Antibody Fv mutations against an Hpt domain from Victivallis vadensis

The target is an Hpt domain-containing protein from the bacterium Victivallis vadensis, and the sequence below may be only one domain of it. Hpt domains typically relay phosphate groups in bacterial signalling.

Target sequence: MKSAILDHLRENFEITGDNAVMVLDTYCQTLERHVRELGAAINDEDILKIRAVTHSMMGCSSNVGAISILKRAGEINQAAHRRDLSAARRSYALLCEEVRNLD

The site discussed here combines helix residues (Ala40, Asn43, Asp44, Ile47, Leu48, Arg51, Leu85, Ser86, Arg89) with loop residues (Glu45, Asp46, Arg83, Asp84). It carries acidic, basic and greasy side chains close together.

The binder is an antibody Fv, with its heavy chain called HC and its light chain LC. Residues are counted straight along each chain, not by an antibody numbering scheme. Every structure and every outcome below, binding included, was computed by a structure prediction model; nothing was measured in an assay.

Starting design: VH: QVQLVESGGGLIQPGGSLRLSCAVSGFISSIRSMTWVRQAPGKGLEWVSVILRSGSTYYADSVVGRFTISRDNSKNTLYLQMNSLRAEDTAVYYCASTIPSDRGSSGLNYWGQGTLVTVSS VL: DIQMTQSPSTLSASVGDRVTITCRASQSIEDLLAWYQQKPGKAPKLLIYDASKLQSGVPSRFSGSGSGTEFTLTISSLQPDDFATYYCQQTYDSSRITFGQGTKVDIK

Structure prediction before any mutation:
Amino acid sequence: MKSAILDHLRENFEITGDNAVMVLDTYCQTLERHVRELGAAINDEDILKIRAVTHSMMGCSSNVGAISILKRAGEINQAAHRRDLSAARRSYALLCEEVRNLD
Amino acid sequence: QVQLVESGGGLIQPGGSLRLSCAVSGFISSIRSMTWVRQAPGKGLEWVSVILRSGSTYYADSVVGRFTISRDNSKNTLYLQMNSLRAEDTAVYYCASTIPSDRGSSGLNYWGQGTLVTVSS
Amino acid sequence: DIQMTQSPSTLSASVGDRVTITCRASQSIEDLLAWYQQKPGKAPKLLIYDASKLQSGVPSRFSGSGSGTEFTLTISSLQPDDFATYYCQQTYDSSRITFGQGTKVDIK
Repeated sequence: MKSAILDHLRENFEITGDNAVMVLDTYCQTLERHVRELGAAINDEDILKIRAVTHSMMGCSSNVGAISILKRAGEINQAAHRRDLSAARRSYALLCEEVRNLD
Repeated sequence: QVQLVESGGGLIQPGGSLRLSCAVSGFISSIRSMTWVRQAPGKGLEWVSVILRSGSTYYADSVVGRFTISRDNSKNTLYLQMNSLRAEDTAVYYCASTIPSDRGSSGLNYWGQGTLVTVSS
Repeated sequence: DIQMTQSPSTLSASVGDRVTITCRASQSIEDLLAWYQQKPGKAPKLLIYDASKLQSGVPSRFSGSGSGTEFTLTISSLQPDDFATYYCQQTYDSSRITFGQGTKVDIK
């Protein structure tokens, strides 16, 4: 995933070198925070918070070309709109696996 | 059977402190959101505070900074620590909870009988 | 905060009447609204959740409808046990719970 993000930054924004590393590091820190916030919101059964956090994740992930994270956040967002917490929990588990395997 | 029983109400002077307890039976309190709601004499229902399943806490603007919600999972008990009490805090205080749901939010379907707090000189 | 406004504040009705109480939210809350009944000296009792779903043990003469910002509680044929105060509550924002101001249903 990280190399795909670096390719996206270079190809779409002409961002390379130390600047691309800084953007990637910022994205990863933001992603870790979002994943924690999303876990708490799902545990709280807080549909409104799930929608808000996943919306932010989709925006950030789209900007850096993190396609797999964008897809998972979108699935969780749509499950929250349907008020389907079981589907949200399943997609969250897959998201967590993808984040753990980031490297 | 689910039961919520409040205790710790009484007469206190302005500026005083009081701790309310809500004994929970029939479920483990950490698996639900737990809520304090108060009702001044002859008035409507006013939300005071909530503690979510995650442990996150939220407060009404009228009590933030003065009241603290907490729970003790080993005693299955919800608390409301009330400091810097004012005459306008005079009310019956209820604890309440919801049934967990795969659809998210639902109404407060369990209520205690309430405990009276009177703040007066 | 999501403000909840009930109307009327008070109404008088006779046994057998059809009673309708309205609740308005300051923003859309979808169908995430609950109704409560409270009698003097008692805790509130949940009647309706998700705008229209009847809580277990509540008589079928109670019904709820609405979505978005406008909601109604209806008692199809008022019984003596139904003289009470009724509150709506939005369940949309679990971190900022708000109630309507209440509607008192009085005899005649």

The model could not place this starting Fv on the target with any confidence, so its contacts were unknown. Each step below was compared with the incumbent, meaning the best design up to that point.

The first step was HC Ser101Ala, in the third heavy-chain loop (CDR-H3). It removed a small polar hydroxyl, and what Ser101 touched was unknown. The modelled interface deteriorated, and the incumbent stayed. The mutant had no trustworthy placement either, so contacts could not explain the result.

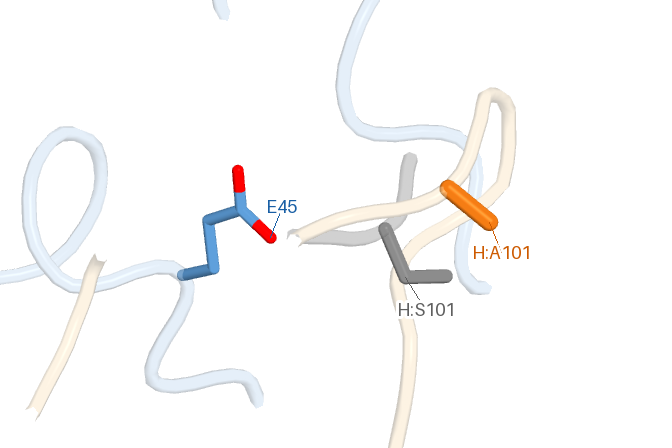
HC Ser101Ala near target Glu45, with the old side chain in gray, the new one in orange and the target residue in blue. Each close-up shows one of several predicted models, with close polar atoms joined by dashes; the text goes by what most predictions agree on, which may be fewer bonds.

Next came LC Asp31Asn in CDR-L1, which swapped a negative charge for a neutral side chain of similar size. The contacts of Asp31 were again unknown. This too left the modelled interface worse, and the incumbent was kept. Without a reliable pose on either side of the comparison, the cause stayed open.

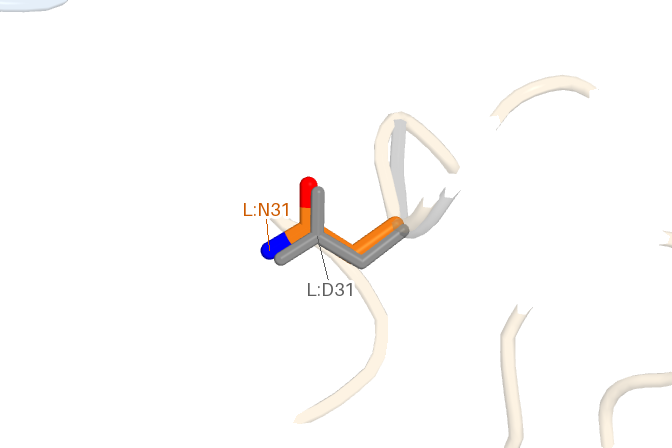
LC Asp31Asn, with the old binder laid onto the new pose and no target residue close enough to be drawn.

The third step was HC Ser54Arg in CDR-H2, a small polar residue traded for a long, positively charged one. No contacts could be assigned to Ser54 at this stage. The prediction was a deterioration, so the incumbent did not change. Arginine might seem suited to a site with several acids, but the model gave no dependable pose from which to judge that.

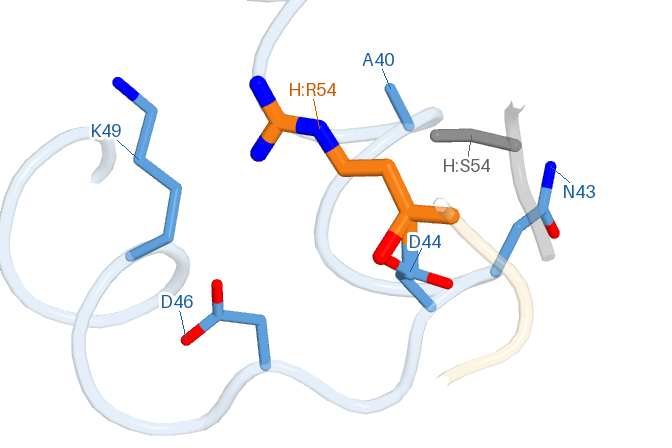
HC Ser54Arg, with target Ala40, Asn43, Asp44, Asp46 and Lys49 drawn.

Two mutations were then made together: HC Pro100Gly + LC Ser95Pro, one in CDR-H3 and one in CDR-L3. Neither original residue had known contacts. The pair made the modelled interface worse and was not carried forward. The two effects cannot be separated, and the uncertain poses offered no explanation.

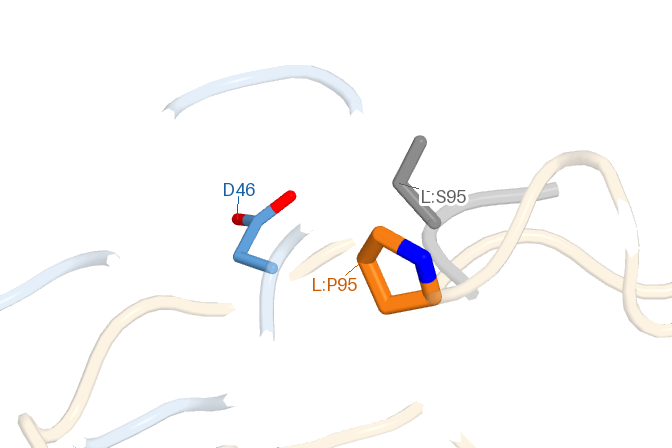
LC Ser95Pro beside target Asp46, with the old binder laid onto the new pose.

The following step returned to CDR-H3 with HC Ser101Thr, which kept the hydroxyl and added a methyl group. The contacts of Ser101 were still unknown. Once more the modelled interface deteriorated, and the incumbent remained. Keeping the hydroxyl was evidently not enough, though no confident contacts showed why.

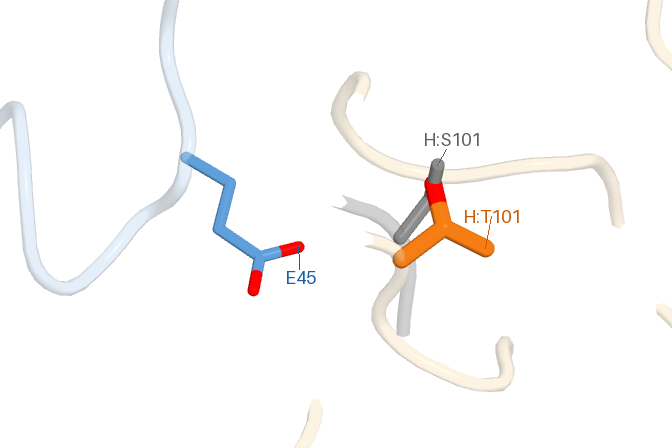
HC Ser101Thr near target Glu45.

HC Leu52Phe followed, in CDR-H2. It replaced one greasy side chain with a larger, aromatic one, and nothing was known of what Leu52 touched. Here the modelled interface improved by a wide margin, and the mutant became the incumbent. Phe52 was now placed with confidence, lying against the target's Asp44. The larger aromatic surface probably helped by covering more of that residue.

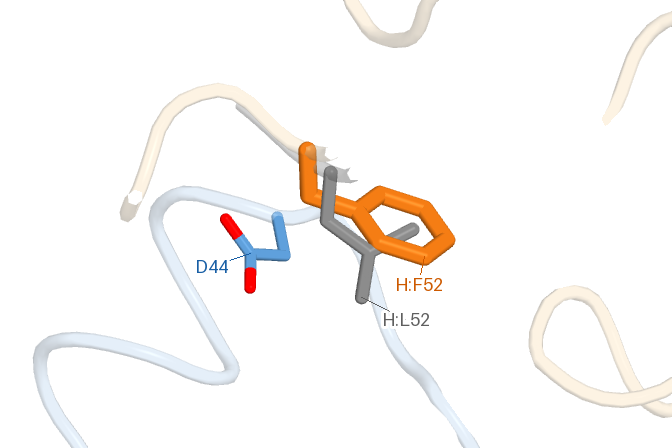
HC Leu52Phe at target Asp44.

With contacts now visible, the next step was HC Ile99Glu in CDR-H3. Ile99 had only brushed the target's Glu45. The modelled interface deteriorated severely, and the incumbent stood. The confident placement was lost, so no new contacts could be read. A likely reason is charge: the mutation brought a negative side chain towards an acidic part of the target.

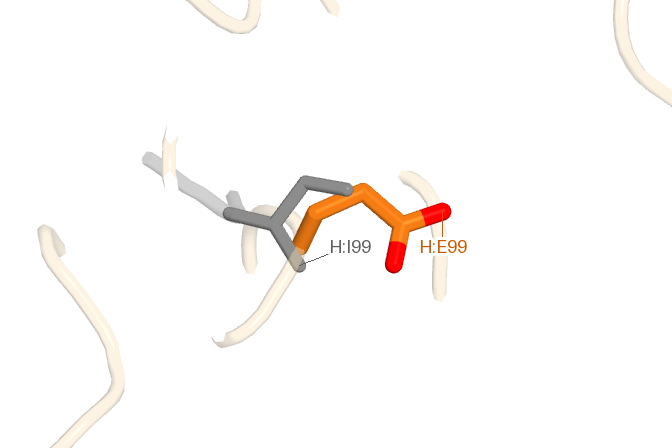
HC Ile99Glu, with the variant laid onto the earlier design's pose and no target residue close enough to be drawn.

LC Ser95Arg came next, in CDR-L3, where Ser95 had made no lasting contact with the target. The modelled interface improved, and the mutation was carried forward. Arg95 lay against the target's Asp46 and formed a salt bridge with it, a natural match of opposite charges. Elsewhere, HC Asp102 gained hydrogen bonds to the target's Ser86, but came near the like-charged Asp84. HC Arg103 moved out of its uneasy closeness to the target's Arg83, while LC Asp31 lost a salt bridge to that same arginine.

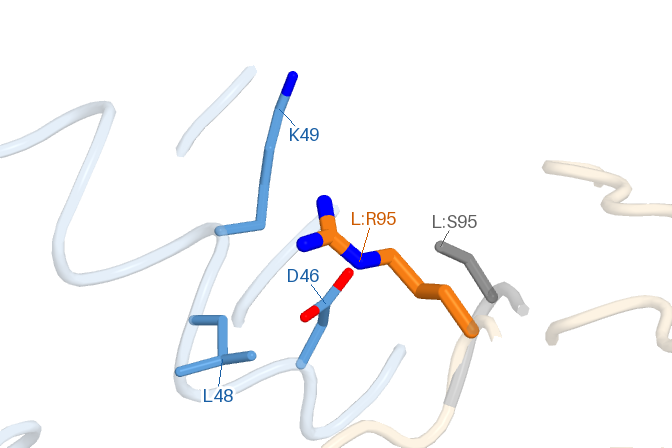
LC Ser95Arg, with target Asp46, Leu48 and Lys49 drawn.

Another pair followed: HC Tyr58Ser + LC Leu33Val, in CDR-H2 and CDR-L1. Tyr58 had grazed the target's Asp46, and Leu33 had no steady contact. Together they brought an improvement in the modelled interface, and both were kept. Neither new residue held the target steadily, but LC Arg95 added a salt bridge to the target's Asp44. That extra charge pairing may have contributed, though the run does not show which mutation mattered.

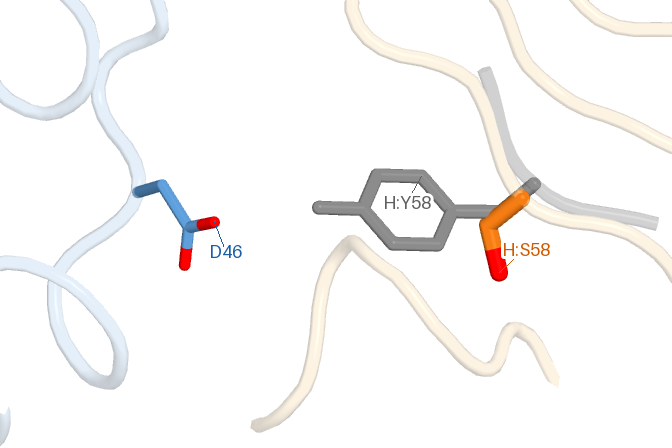
HC Tyr58Ser near target Asp46.

HC Ser54Arg was then tried again, this time on an incumbent with a confident pose. Ser54 was hydrogen-bonded to the target's Asp44 through both its backbone and its side chain. The modelled interface deteriorated sharply, and the incumbent was retained. The confident pose disappeared, taking any readable contacts with it. Arginine's charge should suit Asp44, so its much greater size is the likelier problem in a spot where serine fitted closely.

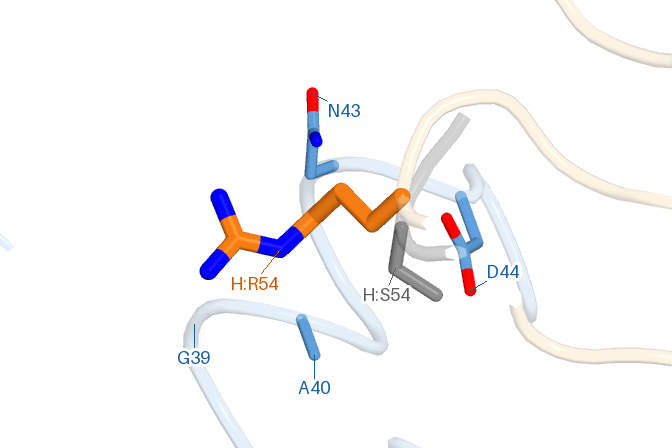
HC Ser54Arg, with the variant laid onto the earlier design's pose and target Gly39, Ala40, Asn43 and Asp44 drawn.

HC Gly107Pro was next, late in CDR-H3, at a position with no steady target contact. The modelled interface improved, and the mutant became the incumbent. Pro107 did not hold the target either. The changes appeared elsewhere: HC Arg32 gained hydrogen bonds to the backbone of the target's Asp44 and Glu45, while LC Arg95 lost its salt bridge to Asp44. Why a mutation away from the target should have this effect is not clear from the contacts.

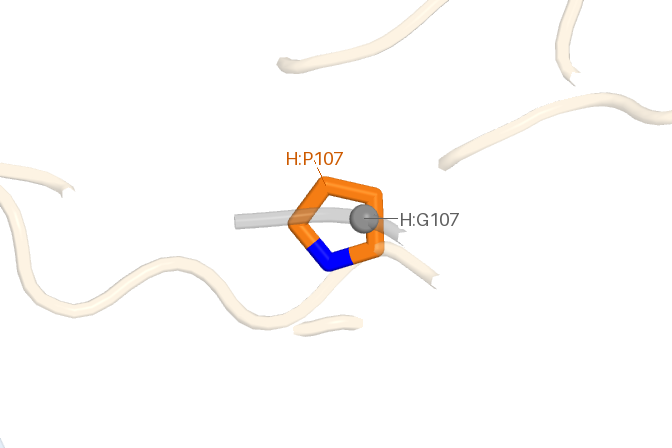
HC Gly107Pro, with no target residue close enough to be drawn.

Then came LC Tyr92Met + LC Asp93Ser, neighbours in CDR-L3. Tyr92 lay against the target's Leu48, hydrogen-bonded to Arg51, and made a backbone hydrogen bond to Arg83. Asp93 also rested on Leu48. The modelled interface became far worse, and the incumbent was unchanged. Met92 only grazed Leu48 and Arg83, and Ser93 had no steady contact. Losing tyrosine's aromatic and polar contacts probably hurt, but the share due to each mutation is unknown.

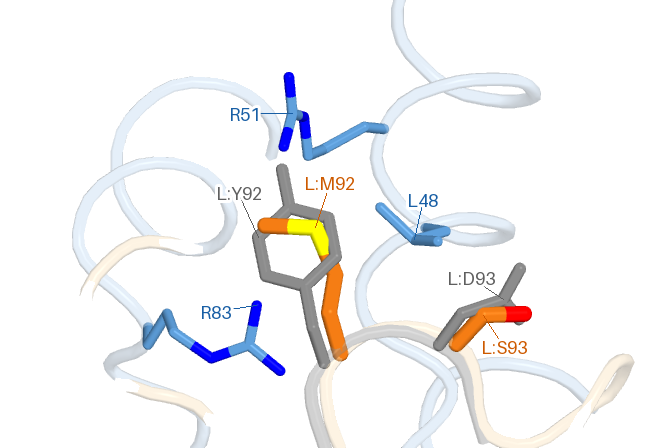
LC Tyr92Met + LC Asp93Ser, with target Leu48, Arg51 and Arg83 drawn.

In the next step, HC Asp102Gly stripped a side chain from CDR-H3. Asp102 rested on the target's Leu85, shared a backbone-to-backbone hydrogen bond with it, and hydrogen-bonded to Ser86, all despite sitting near the like-charged Asp84. The modelled interface deteriorated, and the incumbent held. Gly102 kept the backbone bond to Leu85 and gained one to Glu45, and several neighbouring HC residues also picked up contacts. These did not make up the difference, probably because glycine has no polar side chain with which to hold Ser86.

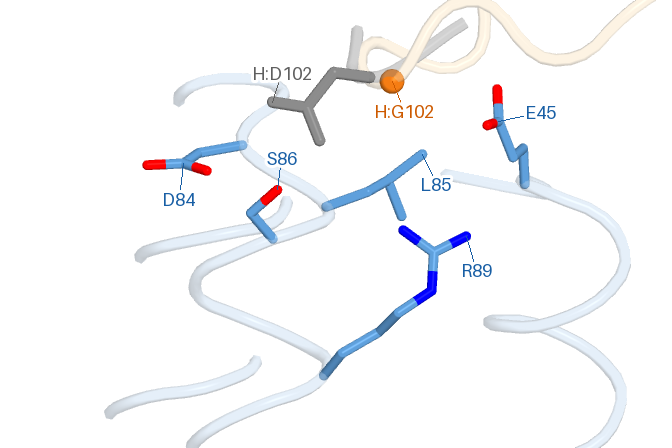
HC Asp102Gly, with target Glu45, Asp84, Leu85, Ser86 and Arg89 drawn.

HC Ser101Lys + LC Ser94His came after that, in CDR-H3 and CDR-L3. Ser101 gave a backbone hydrogen bond to the target's Glu45, while Ser94 just reached Asp46. The modelled interface deteriorated heavily, and neither mutation was kept. His94 did hydrogen-bond to the backbone of Glu45, and LC Arg95 regained its salt bridge to Asp44. But Lys101 had no steady contact, HC Arg32 lost its bonds to the backbone of Asp44 and Glu45, and HC Arg103 crowded the target's Arg83. Lysine's bulk may have disturbed the loop, although the pairing leaves this uncertain.

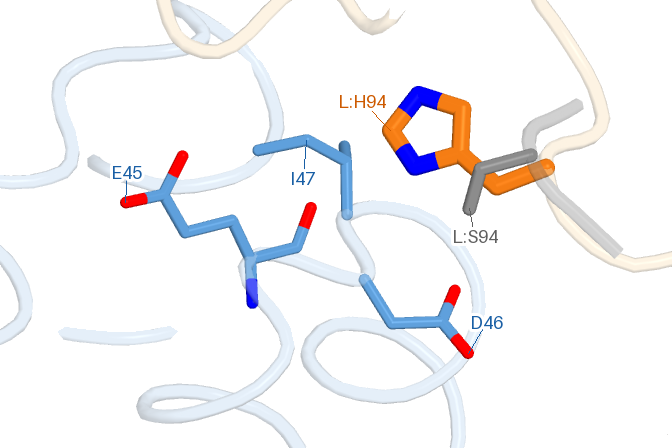
LC Ser94His, with target Glu45, Asp46 and Ile47 drawn.

The last step was HC Ser56Gly + HC Gly104Asp, in CDR-H2 and CDR-H3. Ser56 had touched the target's Asp44 lightly, and Gly104 had done the same with Glu45, Ile47, Arg83 and Leu85. A large deterioration of the modelled interface followed, so the incumbent stayed in place. The confident pose was gone. A new negative charge near Glu45 is a plausible cause, but Ser56Gly could also have played a part.

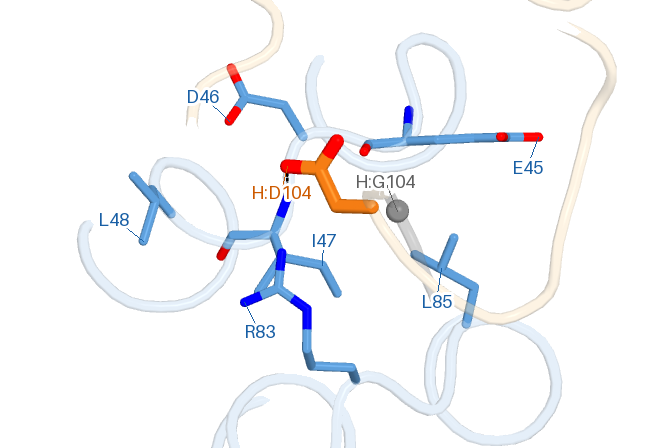
HC Gly104Asp, with target Glu45, Asp46, Ile47, Leu48, Arg83 and Leu85 drawn.

The overall best was therefore the design from the Gly107Pro step. It carried HC Leu52Phe, HC Tyr58Ser, HC Gly107Pro, LC Ser95Arg and LC Leu33Val, and its modelled interface was far better than the start's.

Final design: VH: QVQLVESGGGLIQPGGSLRLSCAVSGFISSIRSMTWVRQAPGKGLEWVSVIFRSGSTSYADSVVGRFTISRDNSKNTLYLQMNSLRAEDTAVYYCASTIPSDRGSSPLNYWGQGTLVTVSS VL: DIQMTQSPSTLSASVGDRVTITCRASQSIEDLVAWYQQKPGKAPKLLIYDASKLQSGVPSRFSGSGSGTEFTLTISSLQPDDFATYYCQQTYDSRRITFGQGTKVDIK

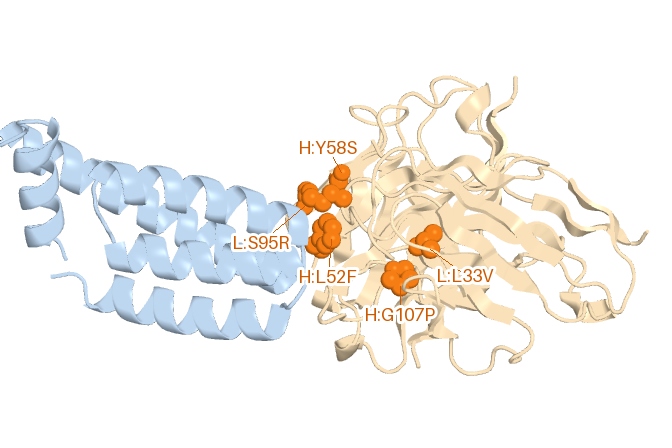
The whole final complex, with the target in pale blue, the binder in pale orange and the side chains that differ from the start as orange spheres.

What does this target want from a binder? Around its acidic stretch, Asp44 to Asp46, the predictions favor well-placed positive charge: HC Arg32 on Glu45 and LC Arg95 on Asp46. They also favor an aromatic residue at HC 52, against Asp44. Positive charge is not welcome everywhere, though. HC 54 favored a small serine bonded to Asp44, and arginine fared worse there both times. HC 101 also favored serine: alanine and threonine were each predicted to be worse, as was lysine, though only alongside another mutation.

Around Arg83 to Ser86, the predictions favor keeping HC Asp102, whose side chain holds Ser86, and LC Glu30, which forms a salt bridge with Arg83. On the light-chain side, Tyr92 and Asp93 cover Leu48, and Tyr92 also reaches Arg51. They are best kept together, since only their joint loss was tested.

The main thing to avoid is new negative charge in CDR-H3 near Glu45. Glutamate at HC 99 was predicted to be much worse, and aspartate at HC 104 points the same way, with the doubt that it came with a second mutation. Finally, Gly107Pro is a reminder that a position without target contacts can still matter in the model, even when the contacts do not say why.